Client: A tryptophan on one of the target's helices lies against my nanobody's CDR3 loop. The target is a bacterial CN hydrolase domain-containing protein, possibly just one domain of it: MKGLNVSYTSFSIAAPGRAYDGVTVGSDKWNELLGQQMAILEAAGAEQIVSGYAAAIGKFVNVNKYDSVEKSETVIAQLAASQLIEVEASGPFIEFERWFELIG

The nanobody starts as: ELQLVESGGGLVQAGGSLTVSCAASGFTFSSYAMGWSRQAPGKERELVAMILTSGTTVYADTVEGRFTISRDNAKNTLYLQMNSLKPEDTAMYYCVAIDYGAGQLGPFGYFYWGQGTQVTVSG

A model of the two together, with the target as the first chain:
Amino acid sequence: MKGLNVSYTSFSIAAPGRAYDGVTVGSDKWNELLGQQMAILEAAGAEQIVSGYAAAIGKFVNVNKYDSVEKSETVIAQLAASQLIEVEASGPFIEFERWFELIG
Amino acid sequence: ELQLVESGGGLVQAGGSLTVSCAASGFTFSSYAMGWSRQAPGKERELVAMILTSGTTVYADTVEGRFTISRDNAKNTLYLQMNSLKPEDTAMYYCVAIDYGAGQLGPFGYFYWGQGTQVTVSG
């Protein structure tokens, strides 16, 4: 539907999936797997807002924006099904301006 | 687009020295962590030196104390000075740009590298 201004911001905690078992960082195989992940994210139009290490919980976290929740769900499903990531948590990230709109 | 062109490789005697360089284009050079990887015949590619945007350097144990990585952000050029060379250092040497955060996997992301420059150390 052209002209709808619908977006979805996801917060996720994920770790490398089993496809990375025994794979050396920076190897040809490493880049092949990362290339598959990058292609899945690009196909969904993922916009990276922040990516980093949440030291308080010892986990890598990602905040991405998509044109729809379906695109975010597709990314998570495709990455997990390909064993590229292991998803520990995923859900909406609600910025404070949006939060205030929701509570009225 | 992103291009990395290595030069300066050659044949050198054990104990000798050699400097290889990398001309970078197609990206904001000063914003990337850069490094050198090498691949010997029959072996997996390995990262031997890295220099962060801060100027902090990191080396593999096998080359620490012998190799020095440096960058010239004004010239978009990366260098590797190799001293006290050993036959085990024989490899194709690749300039590396590291796109950390790509693919949502921690501090290490996708590695871009050029065509390489051959360094051969004879005993």
């Amino acid at each position: 539907m052209k002209g709808l201004n619908v977006s979805y911001t996801s917060f996720s905690i994920a770790a490398p999936g089993r496809a990375y078992d025994g794979v050396t960082v920076g190897s040809d195989k490493w880049n092949e797997l990362l290339g598959q992940q990058m292609a899945i994210l690009e196909a969904a139009g993922a916009e990276q807002i922040v990516s980093g290490y949440a030291a308080a919980i010892g986990k890598f976290v990602n905040v991405n924006k998509y044109d729809s929740v379906e695109k975010s769900e597709t990314v998570i499903a495709q990455l997990a099904a390909s064993q590229l990531i292991e998803v520990e948590a995923s859900g909406p990230f609600i910025e404070f301006e949006r939060w205030f709109e929701l509570i009225g | 687009e992103l291009q990395l062109v290595e030069s300066g490789g050659g044949l050198v005697q054990a104990g000798g020295s050699l400097t290889v360089s990398c001309a970078a284009s197609g990206f904001t050079f000063s914003s990337y962590a850069m490094g050198w990887s090498r691949q010997a015949p029959g072996k997996e590619r390995e990262l031997v030196a890295m220099i962060l945007t801060s100027g902090t350097t990191v080396y593999a144990d096998t080359v620490e104390g012998r190799f020095t990585i440096s960058r010239d952000n004004a010239k978009n050029t990366l260098y590797l000075q190799m001293n006290s060379l050993k036959p085990e250092d024989t490899a194709m040497y690749y300039c590396v740009a590291i796109d950390y955060g790509a693919g949502q996997l921690g501090p290490f992301g996708y590695f871009y590298w050029g065509q390489g420059t051959q360094v051969t150390v004879s005993g």

How do they meet?

Consultant: The structures and binding effects here are all computed, and none is measured. Numbering is sequential along each chain, without an antibody scheme. That tryptophan is target W30, touched by binder F108, G109 and F111. Elsewhere in CDR3, Y110 lies along the same helix, and P107 meets target F60 on a strand. From the framework, R45 forms a salt bridge with target D28, and W113 rests against target D28 and N31.

Client: Take each candidate against the incumbent, the best design so far. What about binder mutation L105->F?

Consultant: L105, in CDR3, only grazes target P16 and Q37. Predicted affinity rises with phenylalanine, and this becomes the incumbent. F105 reaches target S12, A14, L41, N62, I76, L79 and I85, with a backbone hydrogen bond to N62. The ring probably fills a largely hydrophobic pocket between strands and helices that leucine misses.

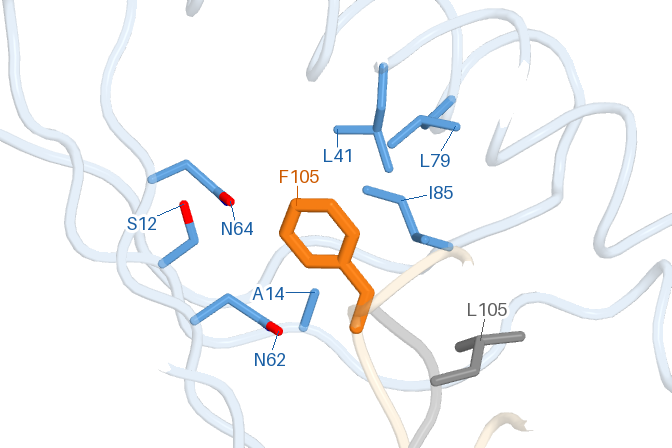
L105->F near target L41, N62, L79 and I85, with the old side chain gray, the new one orange and target residues blue. Dashes in these pictures mark polar contacts in a single prediction; the text goes by what most predictions agree on, which may be fewer bonds.

Client: And Q104->W, next door?

Consultant: Q104 touches target L41 and Q48, hydrogen bonds to N64, and bonds to Q37 through its backbone. Predicted affinity is about level, so the incumbent stays. W104 enters the pocket, while binder F105 loses target N62, I76 and L79. One ring may simply be standing in for another.

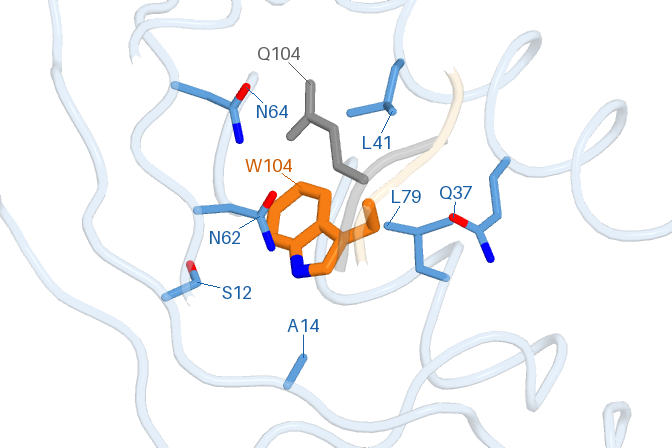
Q104->W beside target Q37, L41, N62 and L79.

Client: What does Y110->L do?

Consultant: Y110 lies on target N31, L34 and M38. Leucine is expected to hurt. The candidate has no reliably modelled pose, so its contacts are unknown, but a branched side chain may cover this helix face less well than a flat ring.

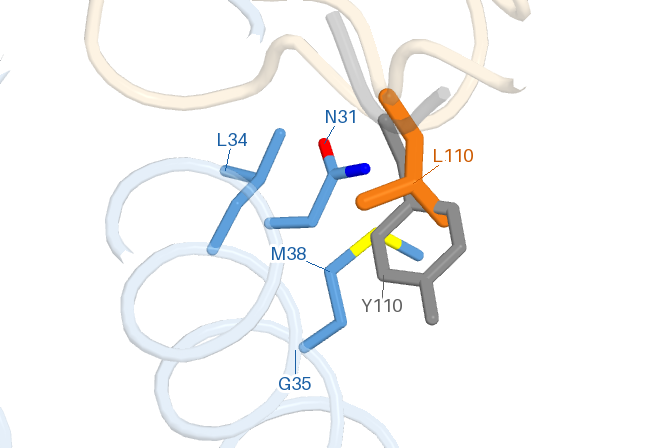
Y110->L with target N31, L34, G35 and M38.

Client: How about F111->I?

Consultant: F111 rests against target V25, G26 and W30, with a backbone hydrogen bond to N31. This candidate is expected to be a much weaker binder. Its placement is uncertain, so I can only infer that the ring suits the junction of target loop and helix better than isoleucine does.

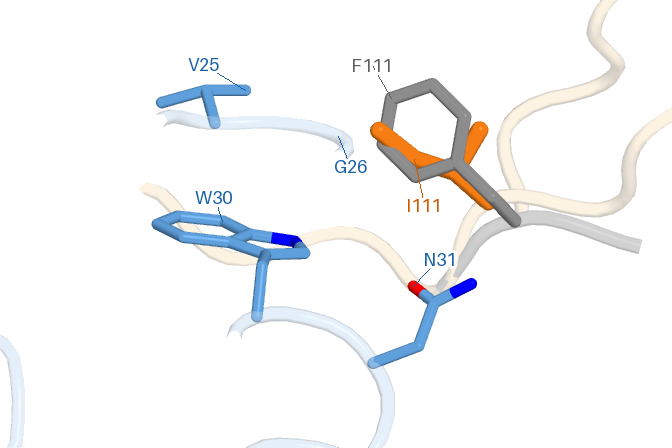
F111->I with target V25, G26, W30 and N31.

Client: Suppose F105->W comes with F111->M.

Consultant: F105 occupies the pocket around target L41 and L79, and F111 covers V25, G26 and W30. The pair is predicted to weaken binding. W105 moves out to target A15, P16, Y20, W30 and F60, and hydrogen bonds to the L84 backbone. M111 keeps G26 and the N31 bond but loses V25 and W30. Either the vacated pocket or the thinner packing could be responsible.

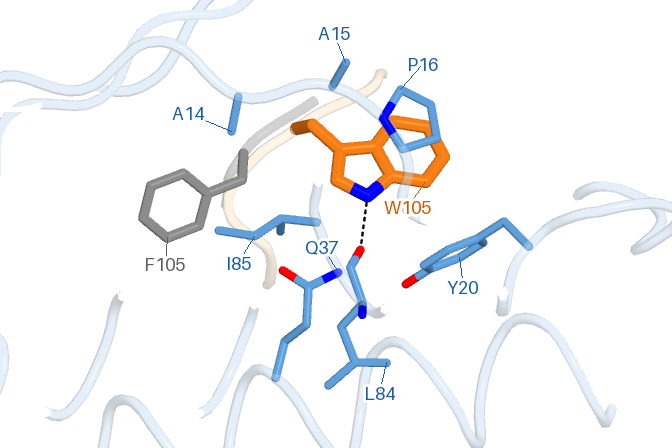
F105->W among target A15, P16, Y20 and L84.

Client: What happens with A102->V and Y110->N?

Consultant: Both CDR3 residues touch target M38, and Y110 also meets N31 and L34. Predicted affinity falls sharply. No dependable pose emerges. Small, polar asparagine seems a poor cover for leucine and methionine, though crowding by valine could also contribute.

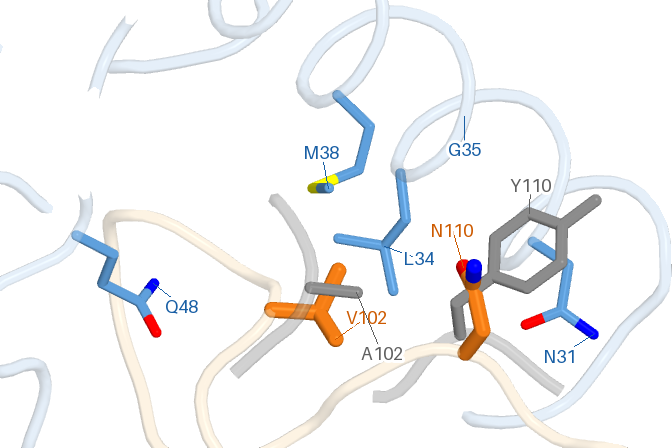
Y110->N and A102->V near target N31, L34, M38 and Q48.

Client: And Y110->K alone?

Consultant: It replaces the same ring on target N31, L34 and M38, and is expected to hurt badly. The new contacts cannot be assigned with confidence. Plausibly, a flexible chain with a charged tip is ill suited to this mostly nonpolar patch.

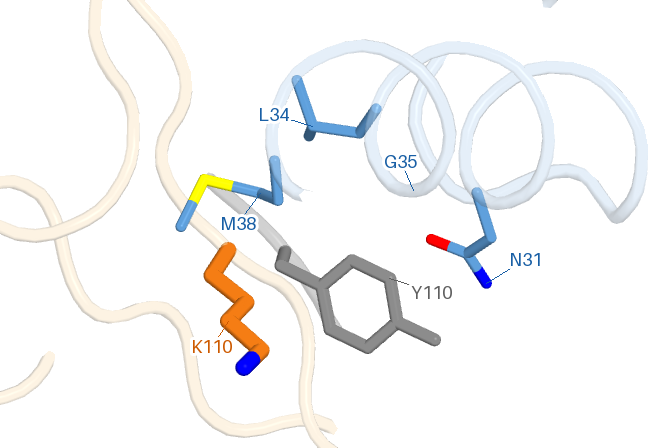
Y110->K beside target N31, L34, G35 and M38.

Client: Where do F105->I and G106->T leave things?

Consultant: F105 sits in the pocket, while G106 just brushes target F60. Predicted binding is essentially unchanged, and neither mutation is kept. I105 shifts to target A15 and P16, and T106 also meets P16. That packing might offset leaving the pocket, but the contacts don't fully explain the tie.

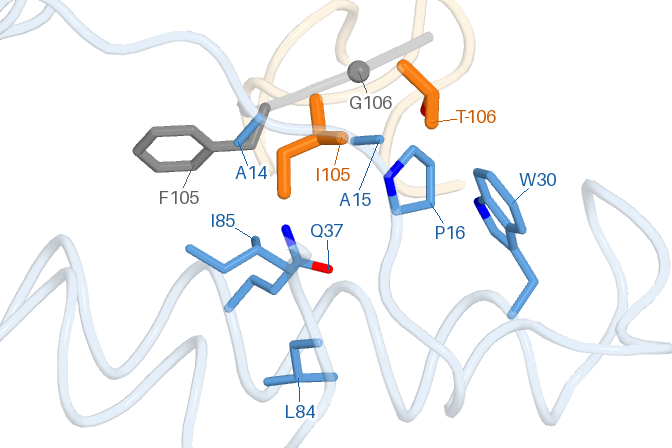
F105->I and G106->T near target A14, A15, P16 and W30.

Client: What about G101->N with F108->M?

Consultant: In CDR3, G101 makes a backbone hydrogen bond to target Q48, and F108 touches P16, Y20, W30, L34 and Q37. This candidate is expected to be a stronger binder, and both mutations join F105 in the incumbent. N101 hardly reaches Q48, while M108 keeps the ring's partners except Q37. Flexible methionine may fit that hydrophobic hollow more comfortably, but the contacts show no obvious gain, and neither mutation can be credited alone.

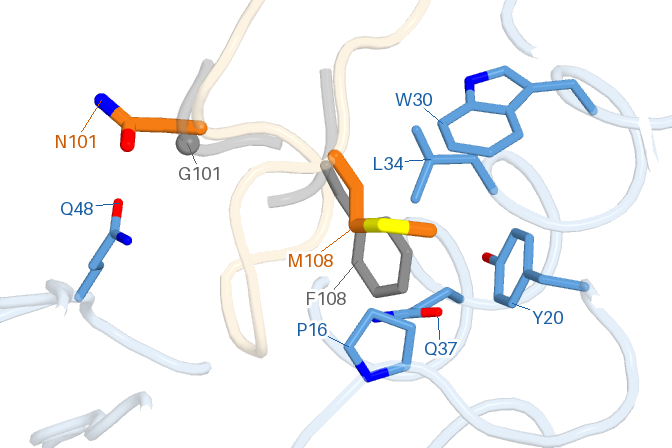
F108->M and G101->N with target P16, Y20, W30, L34 and Q48.

Client: How do G103->E and Y112->F fare?

Consultant: Also in CDR3, G103 bonds through its backbone to target Q37, and Y112 skims M38. Together the mutations are predicted to weaken binding greatly. There is no trustworthy pose to inspect. Glutamate may lack room or disturb a turn that needs glycine, although the tyrosine's lost hydroxyl could matter too.

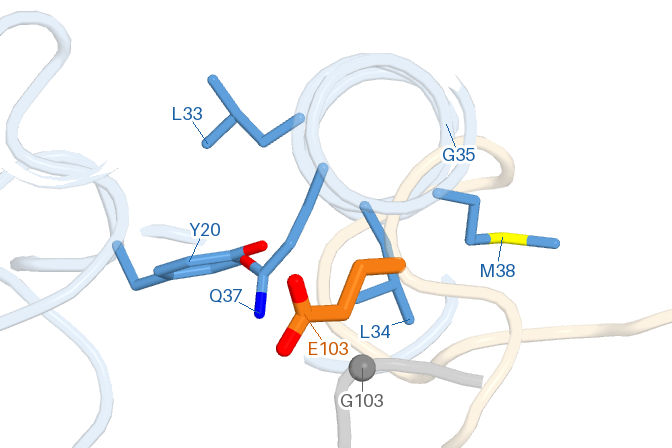
G103->E, laid onto the incumbent's pose, near target L34, Q37 and M38.

Client: What does Q104->W do in this incumbent?

Consultant: Here Q104 touches target L41 and Q48, bonds to N64, and makes a backbone hydrogen bond to S51. Predicted affinity falls steeply. W104 gives up those bonds and enters the pocket, and binder F105 loses target L41 and L79. The rings may compete, but a similar arrangement is neutral in the earlier background, so that alone doesn't explain the size of the drop.

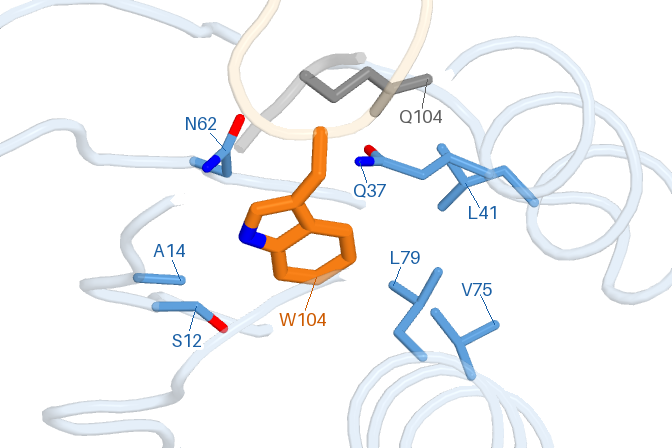
Q104->W among target S12, L41, N62 and L79.

Client: Consider P107->F with F111->Q.

Consultant: P107 leans on target F60, and F111 on V25, G26 and W30. A far weaker binder is expected. The pose is unresolved. Losing proline's constraint on the loop could be costly, as could putting a polar amide against valine and tryptophan.

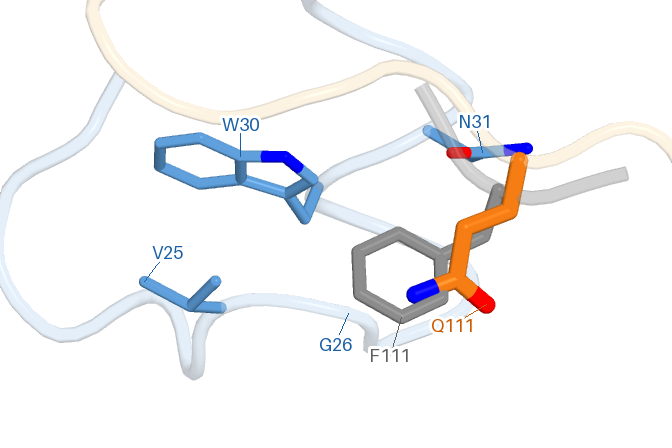
F111->Q beside target V25, G26, W30 and N31.

Client: And Y110->F with Y112->R?

Consultant: Y110 covers target N31, L34 and M38, while Y112 has only glancing contact with M38. The combination is expected to hurt a great deal. F110 keeps the same partners, and R112 has no lasting contact. Binder E44 also loses target S27, and binder Q104 its bond to S51. The missing hydroxyl or the new charge might be to blame; keeping a ring at 110 evidently guarantees little.

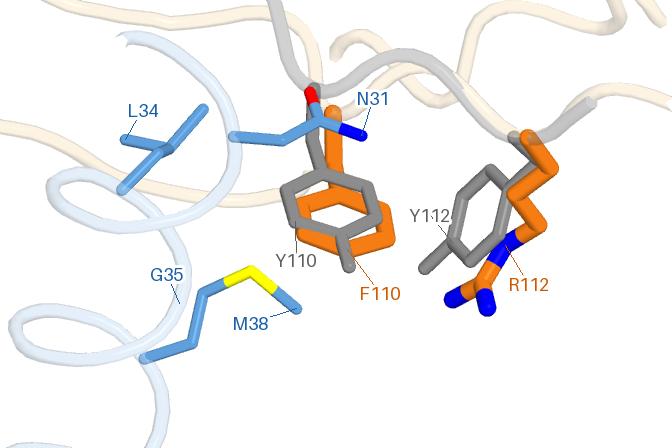
Y110->F and Y112->R with target N31, L34 and M38.

Client: What is the prediction for F105->T with G109->M?

Consultant: F105 now touches target L41, N62, L79 and I85, and the G109 backbone bonds to W30. Predicted affinity falls. T105 keeps I85 but otherwise moves to A14, A15 and P16, while M109 retains the bond without adding packing. Reduced pocket filling is a possible cause, though the earlier tie with isoleucine argues for caution.

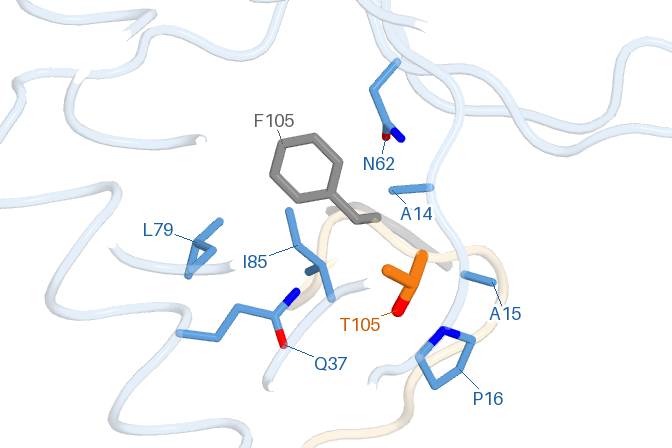
F105->T near target A14, A15, P16 and I85.

Client: How about P107->T by itself?

Consultant: P107 rests on target F60. Threonine is predicted to weaken binding substantially. It leaves F60 for target P16, Y20 and W30, and the framework loses both the R45 salt bridge to target D28 and the E44 contact with target S27. Proline probably holds a loop shape that lets CDR3 and the framework engage together.

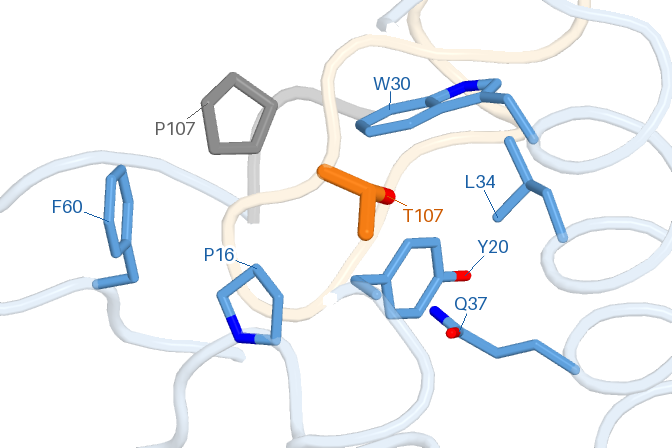
P107->T with target P16, Y20, W30 and F60.

Client: Suppose Q104->W is paired with M108->G.

Consultant: Q104 meets target L41, Q48, S51 and N64, and M108 meets P16, Y20, W30 and L34. This is expected to be a weaker binder. W104 lies along target L41, A46, E47 and Q48, keeping the S51 bond, while G108 scarcely reaches W30 and L34. Emptying that hollow is a likely cost, though the two effects aren't separated.

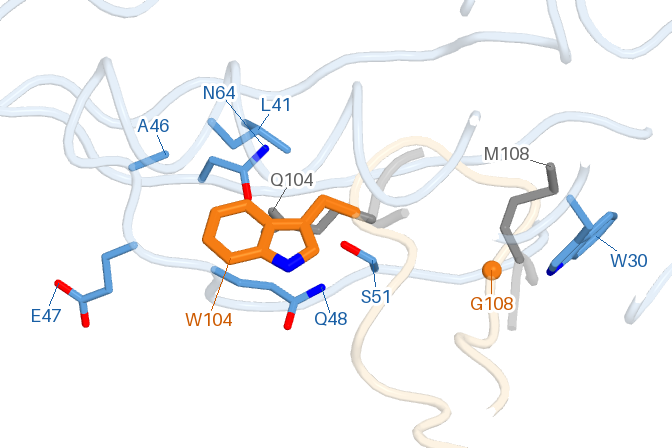
Q104->W and M108->G near target W30, L41, E47 and Q48.

Client: What does G109->P do?

Consultant: G109 offers a backbone hydrogen bond to target W30. Proline is expected to help, and it is carried into the incumbent. P109 preserves the bond and adds packing against target V25 and W30. Its ring supplies nonpolar surface and may also stiffen the loop in its bound shape.

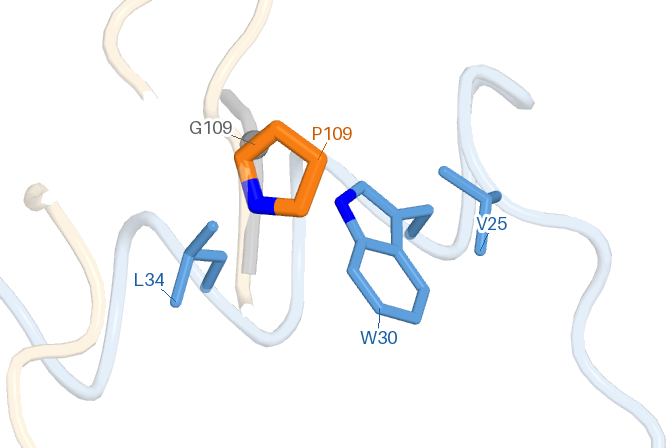
G109->P beside target V25, W30 and L34.

Client: And Q104->W with that proline in place?

Consultant: Q104 still touches target L41 and Q48 and bonds to S51 and N64. Predicted affinity hardly moves, so glutamine stays. W104 lies against target L41, A46, E47, Q48 and N64, keeping the backbone bond to S51 but not the hydrogen bond to N64. Extra packing may roughly balance that loss.

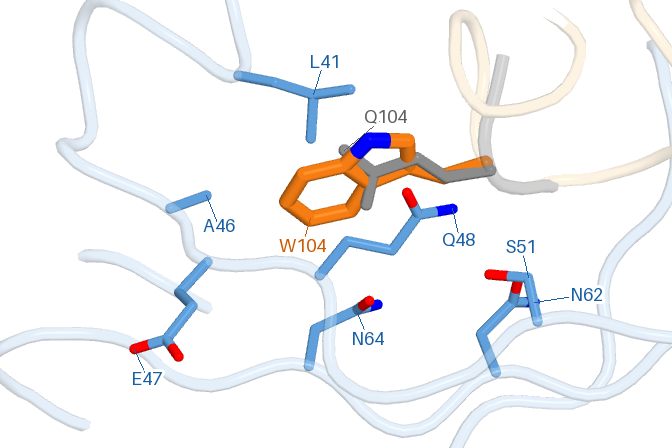
Q104->W with target L41, E47, Q48, S51 and N64.

Client: Which design comes out best overall?

Consultant: The one carrying G101->N, L105->F, F108->M and G109->P. It is expected to be a much stronger binder than the start, and its interface is modelled with confidence. Its sequence is: ELQLVESGGGLVQAGGSLTVSCAASGFTFSSYAMGWSRQAPGKERELVAMILTSGTTVYADTVEGRFTISRDNAKNTLYLQMNSLKPEDTAMYYCVAIDYNAGQFGPMPYFYWGQGTQVTVSG

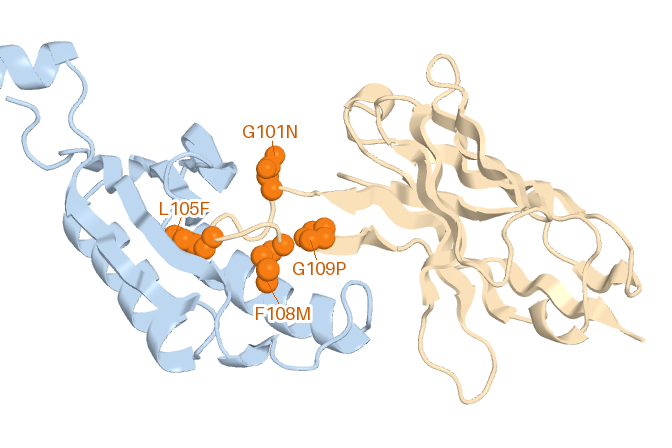
The whole final complex, with the target pale blue, the binder pale orange and side chains that differ from the start as orange spheres.

Client: So what does this target want from a binder?

Consultant: The predictions favor a well-shaped, largely hydrophobic CDR3. Binder F105 fills the pocket by target I76, L79 and I85. Around target W30, they favor methionine at binder 108, proline at 109 and phenylalanine at 111, though methionine's advantage appears only alongside N101. Binder Y110 covers target L34 and M38, and binder P107 meets target F60. Polar contacts complete the interface: binder G103 to target Q37, Q104 to S51 and N64, and framework R45 to D28.

They argue against leucine or lysine at 110, isoleucine at 111 and threonine at 107. Paired mutations also cast doubt on other replacements at those positions, on changing G103 or Y112, and on stripping the side chain from 108. Bulk alone isn't rewarded: tryptophan at 104 at best leaves predicted affinity level, and in one background lowers it sharply.